# Shaping a minibinder for a leucine rich repeat variant protein

How can a small helical protein grip a surface that is partly oily and partly charged? This site, on a leucine rich repeat variant-containing protein from Actinomycetes, mixes alanine-rich helices and proline-rich loops with exposed aromatic, acidic and basic side chains. A binder must cover the nonpolar patches while leaving polar groups with partners or access to water.

Target sequence: MAKTPERIWEEADLAARRLAGLALNPSTPQDVRQRIAYRAGLGPAERRALAVDPDPKVRLAVSVHPALSEEERAAIDYEVPTDCGFHHHPAPSVPRDPEDVRRDALCAHPMLRRKAARVHELPPDLVARLADDEDLGARVTLAQKHPPAELPDRPTGRLRRPRGPRGP

Starting 72-residue minibinder: MSFIEQAQEIFDEYDDNPDDITFEDVLDRLDELAESEGITPEELLEAILVAGLPGFDVEDELRDKYEEWKRR

Co-folded model of the target and the binder:
């Protein structure tokens, strides 16, 4: 006999409480705390705890959470990796709300701009902006996902000379 | 293995292989899981969302699917 819907709900509720408890427990392994930081349902107490986590990878992970205000995000002491390794988070094939994509592309946080650069079917103005982004990861990600032949037309119509080997 | 653990494995594989596994592959595996548990896909999606298993980017798309299936 299949499990009843009631049992399934009970397992789900228990899992949710367990996840919250894991987030607040300093003995939880770092990789688990890092994955927990990406949960949409992560509560404010858990977000605050992870924002000051002793591991900088956990602080970085929670710093991209959409429930954070810009003030809260700016207060987190995170460090952005210099490579373009954002592969552990956004699924590039998942459709995105255009307003959320624009917000991410214009966000002060480089990881959110890198996430926006992965989006399929970016508006031409965002392609142009991310192509000139100060963050190397955002520029590399954009070039990989949006080949340069489709860069938006600009008043000058010219791109700056390619960056040299010692550039980005 | 509980359905929670099986669902988490599906999401973990997707997160780790974003260029090889599509969102439709995830939905297919979730449909198979729902069948094995003897529940409807919308019941499974609701339980997964309550459990907080998906990351916030995937969660929005799953919520859209859940609402679509509820309307049928």
């Amino acid at each position: 006999m299949a499990k009843t819907p009631e049992r399934i709900w009970e397992e789900a509720d228990l899992a949710a409480r367990r996840l919250a408890g894991l987030a607040l427990n300093p003995s939880t392994p770092q990789d688990v705390r890092q994955r927990i930081a990406y949960r949409a349902g992560l509560g404010p107490a858990e977000r605050r705890a992870l924002a000051v986590d002793p591991d900088p990878k956990v602080r970085l992970a929670v710093s991209v959470h959409p429930a954070l205000s810009e003030e809260e995000r700016a207060a987190i002491d995170y460090e952005v990796p210099t490579d373009c390794g954002f592969h552990h988070h956004p699924a590039p094939s998942v459709p995105r709300d255009p307003e959320d994509v624009r917000r991410d592309a214009l966000c002060a946080h480089p990881m959110l701009r890198r996430k926006a650069a992965r989006v399929h079917e970016l508006p031409p103005d965002l392609v142009a902006r991310l192509a000139d982004d100060e963050d190397l990861g955002a520029r590399v990600t954009l070039a990989q996902k949006h080949p340069p032949a489709e860069l938006p037309d600009r008043p000058t119509g010219r791109l700056r000379r390619p960056r040299g080997p010692r550039g980005p | 293995m509980s359905f929670i653990e099986q669902a988490q494995e599906i999401f973990d594989e997707y997160d780790d292989n974003p260029d090889d596994i599509t969102f439709e592959d995830v939905l297919d595996r979730l449909d198979e899981l729902a069948e094995s548990e003897g529940i409807t896909p919308e019941e499974l999606l609701e339980a997964i969302l309550v459990a907080g298993l998906p990351g916030f980017d995937v969660e929005d798309e799953l919520r859209d699917k859940y609402e679509e299936w509820k309307r049928r």

All structures were computed, and every verdict on binding is a prediction from the modelled interface, not a measurement. Each design was built on and compared with the baseline, the best sequence up to that point. Residues belong to the binder unless marked as the target's.

## 1. Ile4Val, Glu46Lys, Val50His and Phe56Tyr

Ile4, in helix 1, lay against target Ala15, while Glu46 and Val50, in helix 3, met target Trp9 and Ala12 respectively. Loop residue Phe56 nestled among target Tyr38, Ala40, Val64, His65 and Pro66.

Predicted affinity increased, and this design became the baseline. In a shifted pose, Val4 added target Glu11, Lys46 stayed on target Trp9, and His50 hydrogen-bonded to target Asp13. Tyr56 reached target Pro90, Ala91 and Pro92 and hydrogen-bonded to the backbone of target Ala61. The new polar partners may have helped, but no change could be credited alone.

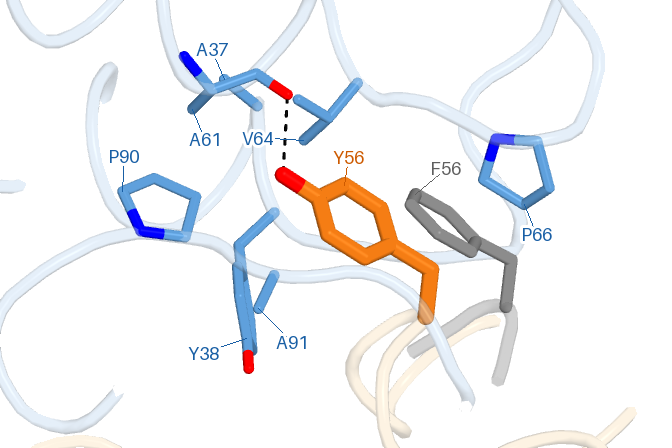
Phe56Tyr near target Tyr38, Ala61, Val64 and Pro66, with the old side chain gray, the new one orange and target residues blue. In every panel, a dashed line is a polar contact in that particular model; the description keeps to bonds found in a majority of the models.

## 2. Ala51Val

Ala51, in helix 3, rested its methyl group on target Ala12. With valine there, predicted affinity was far lower, even though Val51 also reached target Ala15 and made a backbone hydrogen bond to target Arg39. The contacts did not explain the loss, but a branched side chain may fit poorly between closely packed helices.

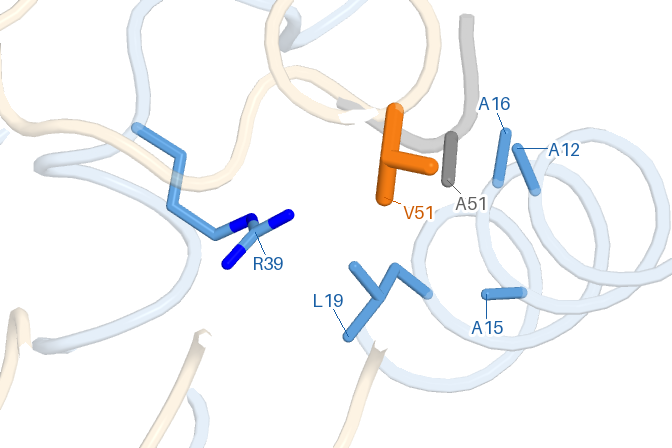
Ala51Val with target Ala12, Ala15, Ala16, Leu19 and Arg39.

## 3. Ile39Met

Ile39, in the loop before helix 3, leaned on target Ile8. Methionine left predicted affinity essentially unchanged, so isoleucine stayed. Met39 kept that contact and added target Lys3, while gains and losses appeared elsewhere. Either hydrophobic shape seemed adequate here.

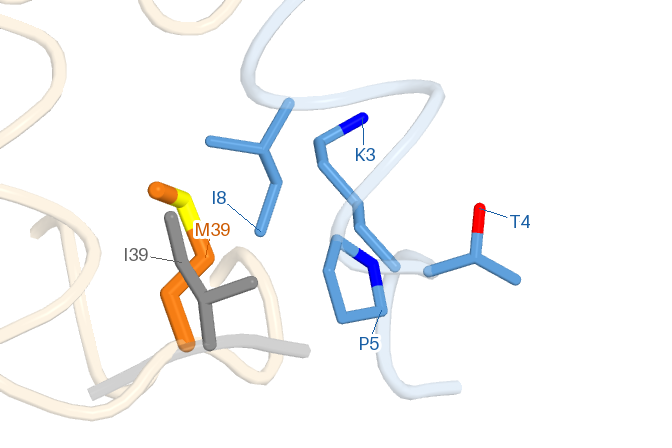
Ile39Met with target Lys3, Thr4, Pro5 and Ile8.

## 4. Asp16Tyr, Ala47Lys, His50Val and Tyr56Val

Asp16, in helix 1, formed a salt bridge with target Arg35, and Ala47, in helix 3, grazed target Ile8, Trp9 and Ala12. His50 bonded to target Asp13, and Tyr56 filled the pocket beside target Tyr38.

The modelled interface deteriorated sharply, and no reliable arrangement of the complex emerged. Removing a charge pair, a hydrogen-bonding side chain and a large ring together may have been too much, though the individual costs were unknown.

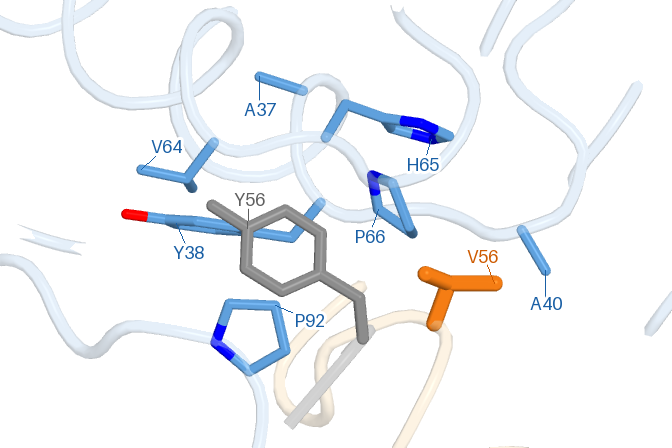
Tyr56Val with target Tyr38, Ala40, Val64, His65 and Pro66.

## 5. Ala51Met

Here the alanine facing target Ala12 gave way to a long, flexible side chain. Predicted affinity decreased. Met51 touched target Ala12 and Ala15, but the pose moved and helix 1 lost packing against target Glu11, Ala12 and Arg35. Together with the valine result, this suggested that position 51 had little spare room.

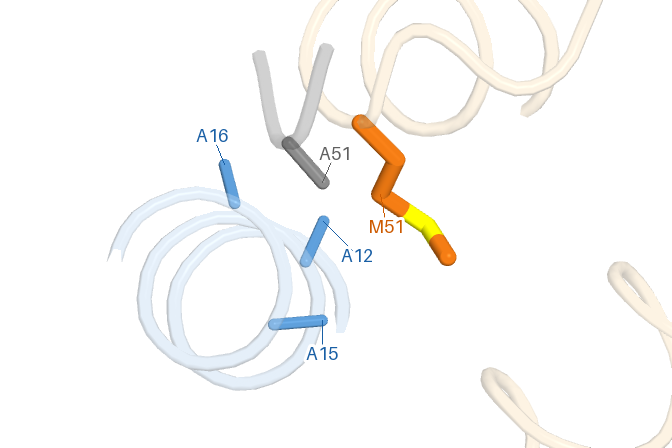
Ala51Met with target Ala12, Ala15 and Ala16.

## 6. Val58Phe

Val58, in the loop before helix 4, only brushed target Ser93. Phenylalanine was expected to reduce affinity. Its ring merely skimmed target Val94, while Tyr56 and Asp57 lost their hydrogen bonds to target Ala61 and Tyr38 respectively. The added bulk probably disturbed the loop without finding a pocket of its own.

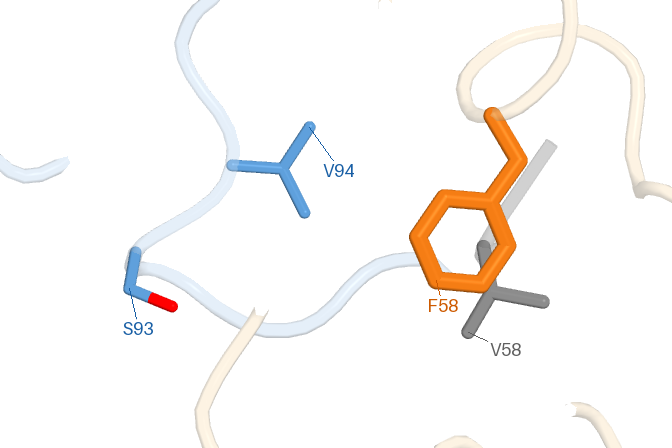
Val58Phe with target Ser93 and Val94.

## 7. Phe3Met, Asp19Leu, Glu37Tyr and Leu53Gln

Phe3, in helix 1, covered target Ile8, Glu11 and Ala12, and Glu37, in helix 2, formed a salt bridge with target Lys3. In the loops, Asp19 lay at the edge of target His87, and the backbone of Leu53 bonded to target Arg39.

Predicted affinity fell steeply, and the binder could not be placed with confidence. The missing charge pair or the newly polar position 53 could have contributed, but their effects were inseparable from the rest.

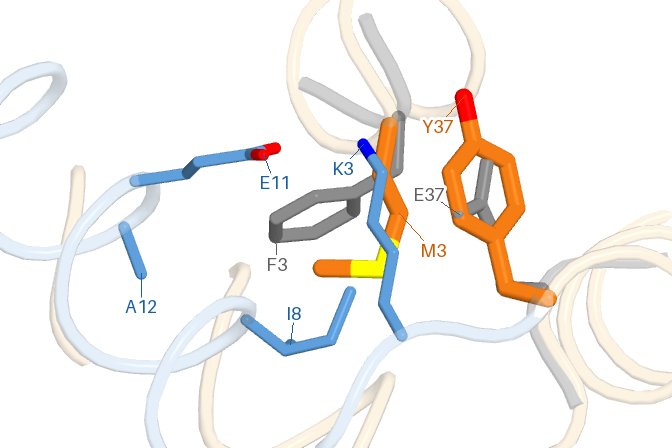
Phe3Met and Glu37Tyr, laid onto the baseline pose, with target Lys3, Ile8, Glu11 and Ala12.

## 8. Glu37Ala

Glu37 held target Lys3 through packing, a backbone hydrogen bond and its salt bridge. Trimming it to alanine lowered predicted affinity. Ala37 made only glancing contact with target Lys3 and Ile8, and Phe3 lost target Glu11 and Ala12. The long acidic side chain apparently helped secure this end of the interface.

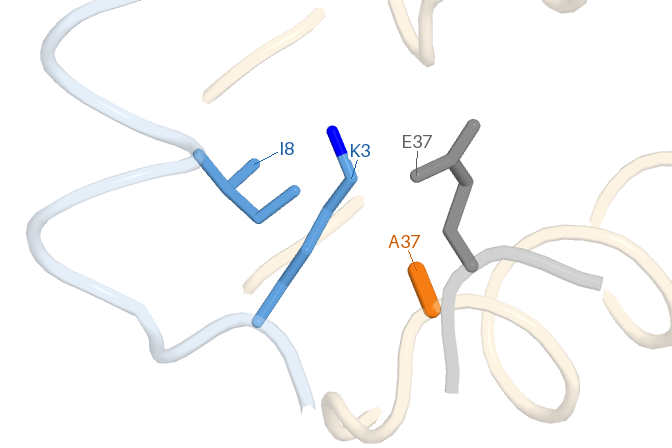
Glu37Ala with target Lys3 and Ile8.

## 9. Phe3His, Asp16Asn, Glu37Leu and Asp57Gln

Phe3 sat on the target's first helix, while Asp16 and Glu37 paired with target Arg35 and Lys3. Loop residue Asp57 hydrogen-bonded to target Tyr38 and, through its backbone, to target Ser93.

This combination was expected to reduce affinity greatly. His3, Asn16 and Gln57 scarcely reached the target, and Leu37 retained only the backbone bond. Neutralizing several acids that faced a target with many basic residues was a plausible cause, although the changes were not separated.

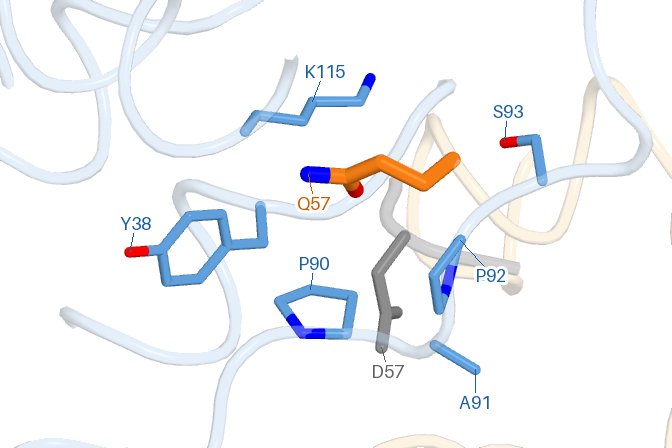
Asp57Gln with target Tyr38, Pro90, Ala91, Pro92, Ser93 and Lys115.

## 10. Tyr56Leu

Tyr56 stretched from target Tyr38 to target Val64 and Pro92, bonding to the backbone of target Ala61. The modelled interface deteriorated with leucine. Leu56 kept its backbone bond to target Tyr38, but lost the bond to target Ala61 and its packing on target Val64 and Pro90 through Pro92. Hydrophobicity alone seemed unable to replace a long ring tipped with a hydroxyl.

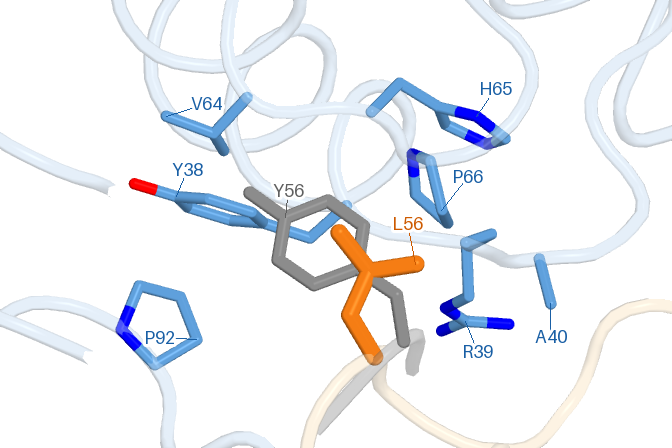
Tyr56Leu with target Tyr38, Ala40, Val64, His65, Pro66 and Pro92.

## 11. Lys46Arg

Lys46 lay against the ring of target Trp9. Predicted affinity was about the same with arginine, and lysine was retained. Arg46 made the same contact, probably because both residues offer an aromatic face a long chain and a positive charge.

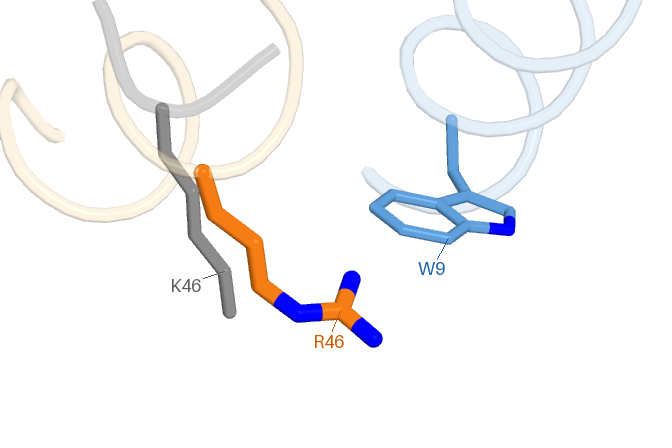
Lys46Arg with target Trp9.

## 12. Gly52Ala

Gly52, just after helix 3, lightly touched target Leu19, Arg39 and Gly41. Adding a methyl group caused a large decrease in predicted affinity and left no dependable pose. Glycine may have allowed a backbone turn or a close approach that alanine could not match, so sparse contacts were no guarantee of tolerance.

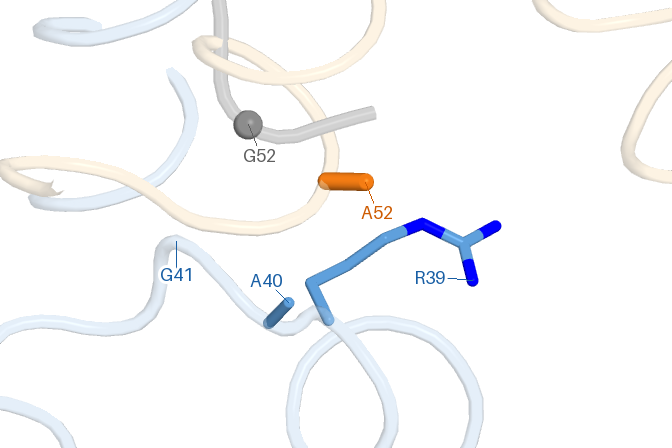
Gly52Ala, laid onto the baseline pose, with target Arg39, Ala40 and Gly41.

## 13. Asp15Trp

Asp15, in helix 1, contacted target Tyr38 and formed a salt bridge with target Arg39. Tryptophan was expected to enhance affinity, and this design became the baseline.

Trp15 packed against both target Tyr38 and Pro90. Nearby, Tyr56 gained a backbone bond to target Ser93, while Asp57 let go of target Tyr38. Covering tyrosine and proline with a broad ring was apparently worth more than the lost charge pair.

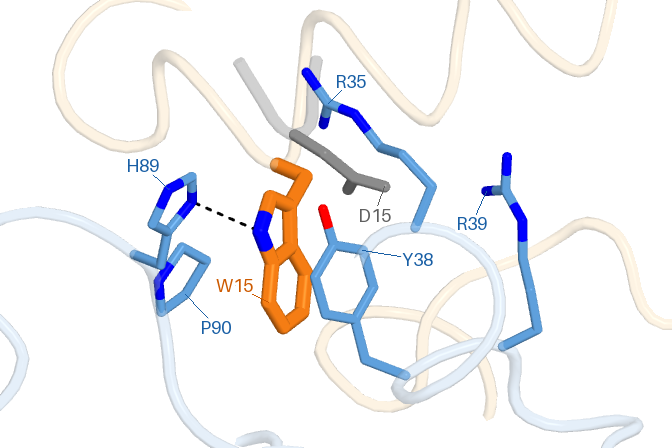
Asp15Trp with target Arg35, Tyr38, Arg39, His89 and Pro90.

## 14. Ala51Arg, Gly52Arg, Val58Pro and Asp64His

Ala51 met target Ala12, Gly52 skirted target Arg39 through Gly41, and Val58 grazed target Ser93. Asp64, in helix 4, formed a salt bridge with target Arg96.

Predicted affinity was much lower, with no trustworthy model of the complex. This agreed with the earlier costs of enlarging positions 51 and 52, although the proline and the lost acid could also have mattered.

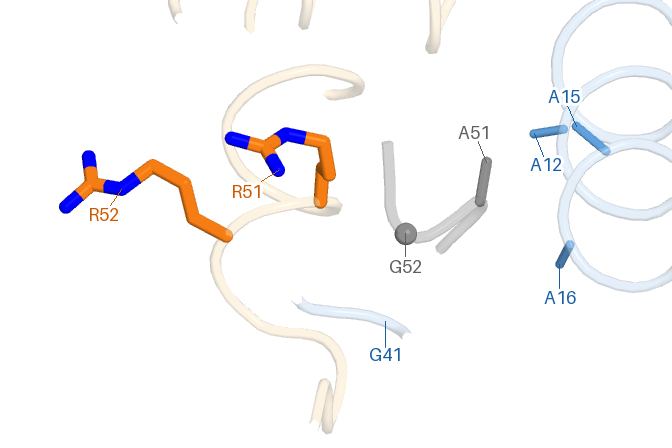
Gly52Arg and Ala51Arg, laid onto the baseline pose, with target Ala12, Ala15, Ala16 and Gly41.

## 15. Leu53Phe

Leu53, in the loop after helix 3, made a backbone hydrogen bond to target Arg39. Phenylalanine decreased predicted affinity. The bond disappeared, Phe53 hardly touched target Ala15, and Phe3 lost target Ala12. The rigid ring may have kept the loop from settling against the target.

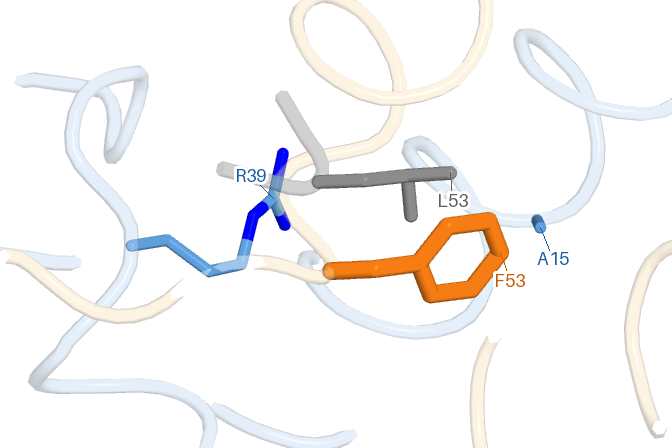
Leu53Phe with target Ala15 and Arg39.

## 16. Phe3Ile

The ring of Phe3 lay across target Ile8, Glu11 and Ala12. With isoleucine, the modelled interface improved, making this the new baseline.

Ile3 packed against target Lys3 and Ile8. Val4 traded target Ala15 for Ala12, Leu53 also reached target Ala12, and Asp12 gained a backbone bond to target Tyr38. A more compact hydrophobic residue perhaps let the surrounding surfaces fit together better.

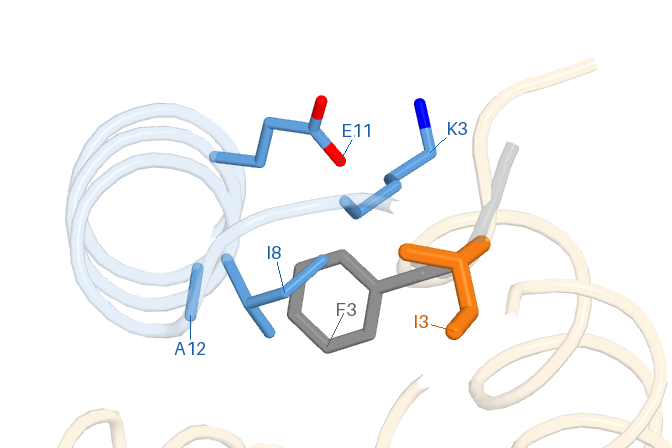
Phe3Ile with target Lys3, Ile8, Glu11 and Ala12.

## 17. His50Arg

His50 rested on target Trp9 and hydrogen-bonded to target Asp13. Predicted affinity was lower with arginine. Arg50 did form a salt bridge with target Asp13, but Asp12 lost its hydrogen bonds to target Tyr38, and Glu37 no longer packed against target Lys3. Accommodating the longer side chain may have cost more than the charge pair returned.

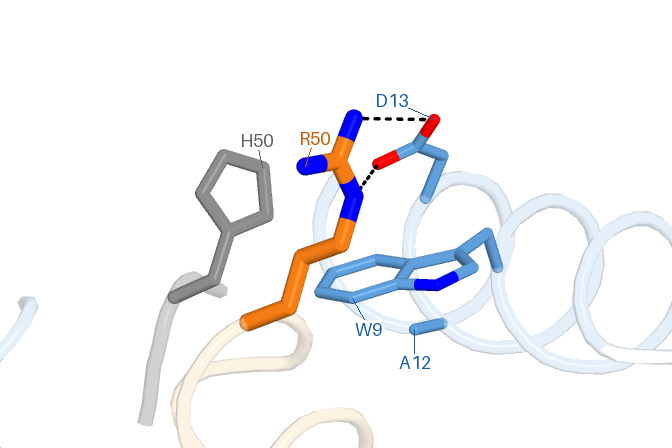
His50Arg with target Trp9, Ala12 and Asp13.

## 18. Asp57Ser

Asp57 now engaged the target through a backbone hydrogen bond to target Ser93. Serine brought a large drop in predicted affinity. Ser57 only skimmed target Ala91 and Ser93, and Glu61 and Asp12 lost their bonds to target Ser93 and Tyr38 respectively. The aspartate side chain may have shaped the loop or supplied useful charge, roles that direct contacts would not reveal.

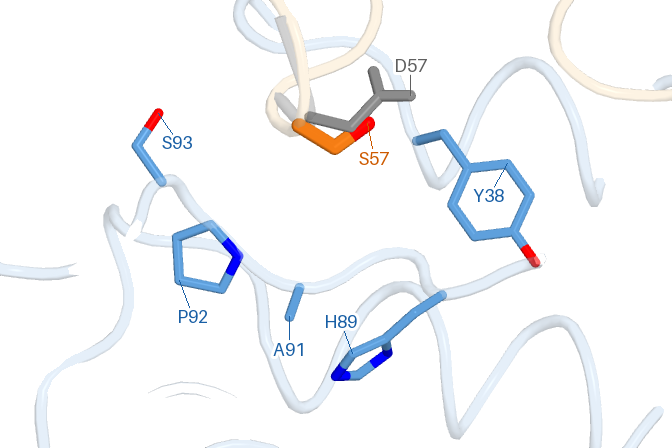
Asp57Ser with target Tyr38, His89, Ala91, Pro92 and Ser93.

## 19. Phe11Met, Gly55Val, Asp57Trp and Asp64Gln

Phe11, in helix 1, bonded through its backbone to target Tyr38, and loop residue Gly55 lightly met target Tyr38 through Ala40. Asp57 bonded to target Ser93, and Asp64 paired with target Arg96.

The modelled interface deteriorated severely. Val55 and Trp57 both reached target Tyr38, with Trp57 also covering target His89 and Pro90. However, Met11 and Gln64 made no lasting contact, and Asp12 lost its bonds to target Tyr38. The new packing apparently could not offset the polar losses, though no single change could be blamed.

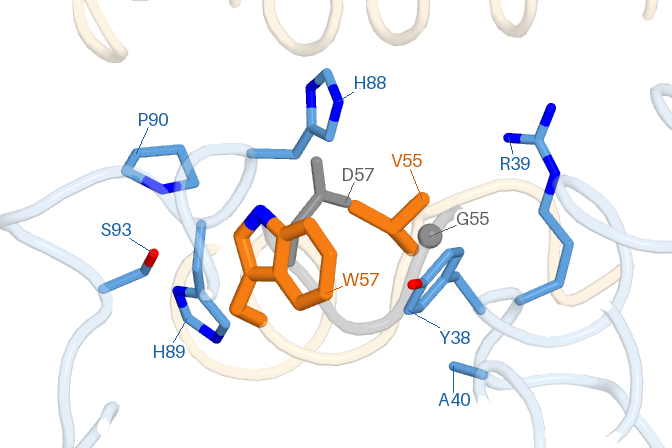
Asp57Trp and Gly55Val with target Tyr38, Arg39, His89, Pro90 and Ser93.

## What this target wants from a binder

Design 16 was the best overall, with a confidently modelled interface and far higher predicted affinity than the start. It carried Phe3Ile, Ile4Val, Asp15Trp, Glu46Lys, Val50His and Phe56Tyr.

Final sequence: MSIVEQAQEIFDEYWDNPDDITFEDVLDRLDELAESEGITPEELLKAILHAGLPGYDVEDELRDKYEEWKRR

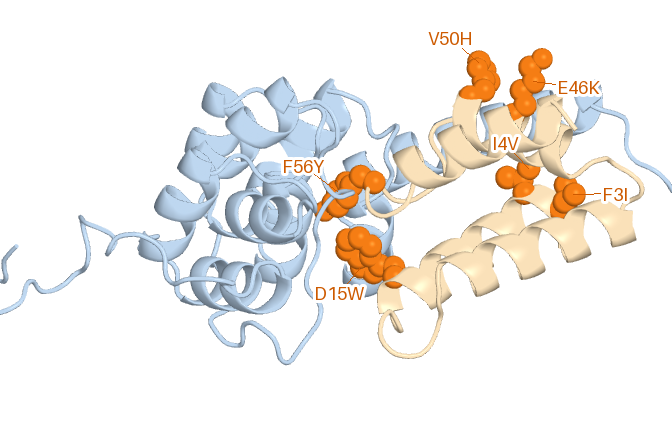
The final complex, with the target pale blue, the binder pale orange and side chains that differ from the start as orange spheres.

The predictions favored large aromatic residues around target Tyr38: tryptophan at position 15 to reach target Pro90, and tyrosine at 56 to fill the pocket and bond to target Ala61. Against the target's first helix, they favored compact residues, with isoleucine at 3 and alanine at 51. Histidine suited 50 better than arginine, while 39 accepted isoleucine or methionine and 46 accepted lysine or arginine.

Single changes also supported keeping Glu37 beside target Lys3 and Asp57 beside target Ser93. In the final model, Asp12 paired with target Arg35 and Arg39, and Asp64 with target Arg96, although neither was tested alone.

The models argued against enlarging Ala51 or Gly52, placing phenylalanine at 53 or 58, or replacing the ring at 56 with an aliphatic side chain. Overall, they favored additions that preserved the close fit and hydrogen bonds of neighboring residues.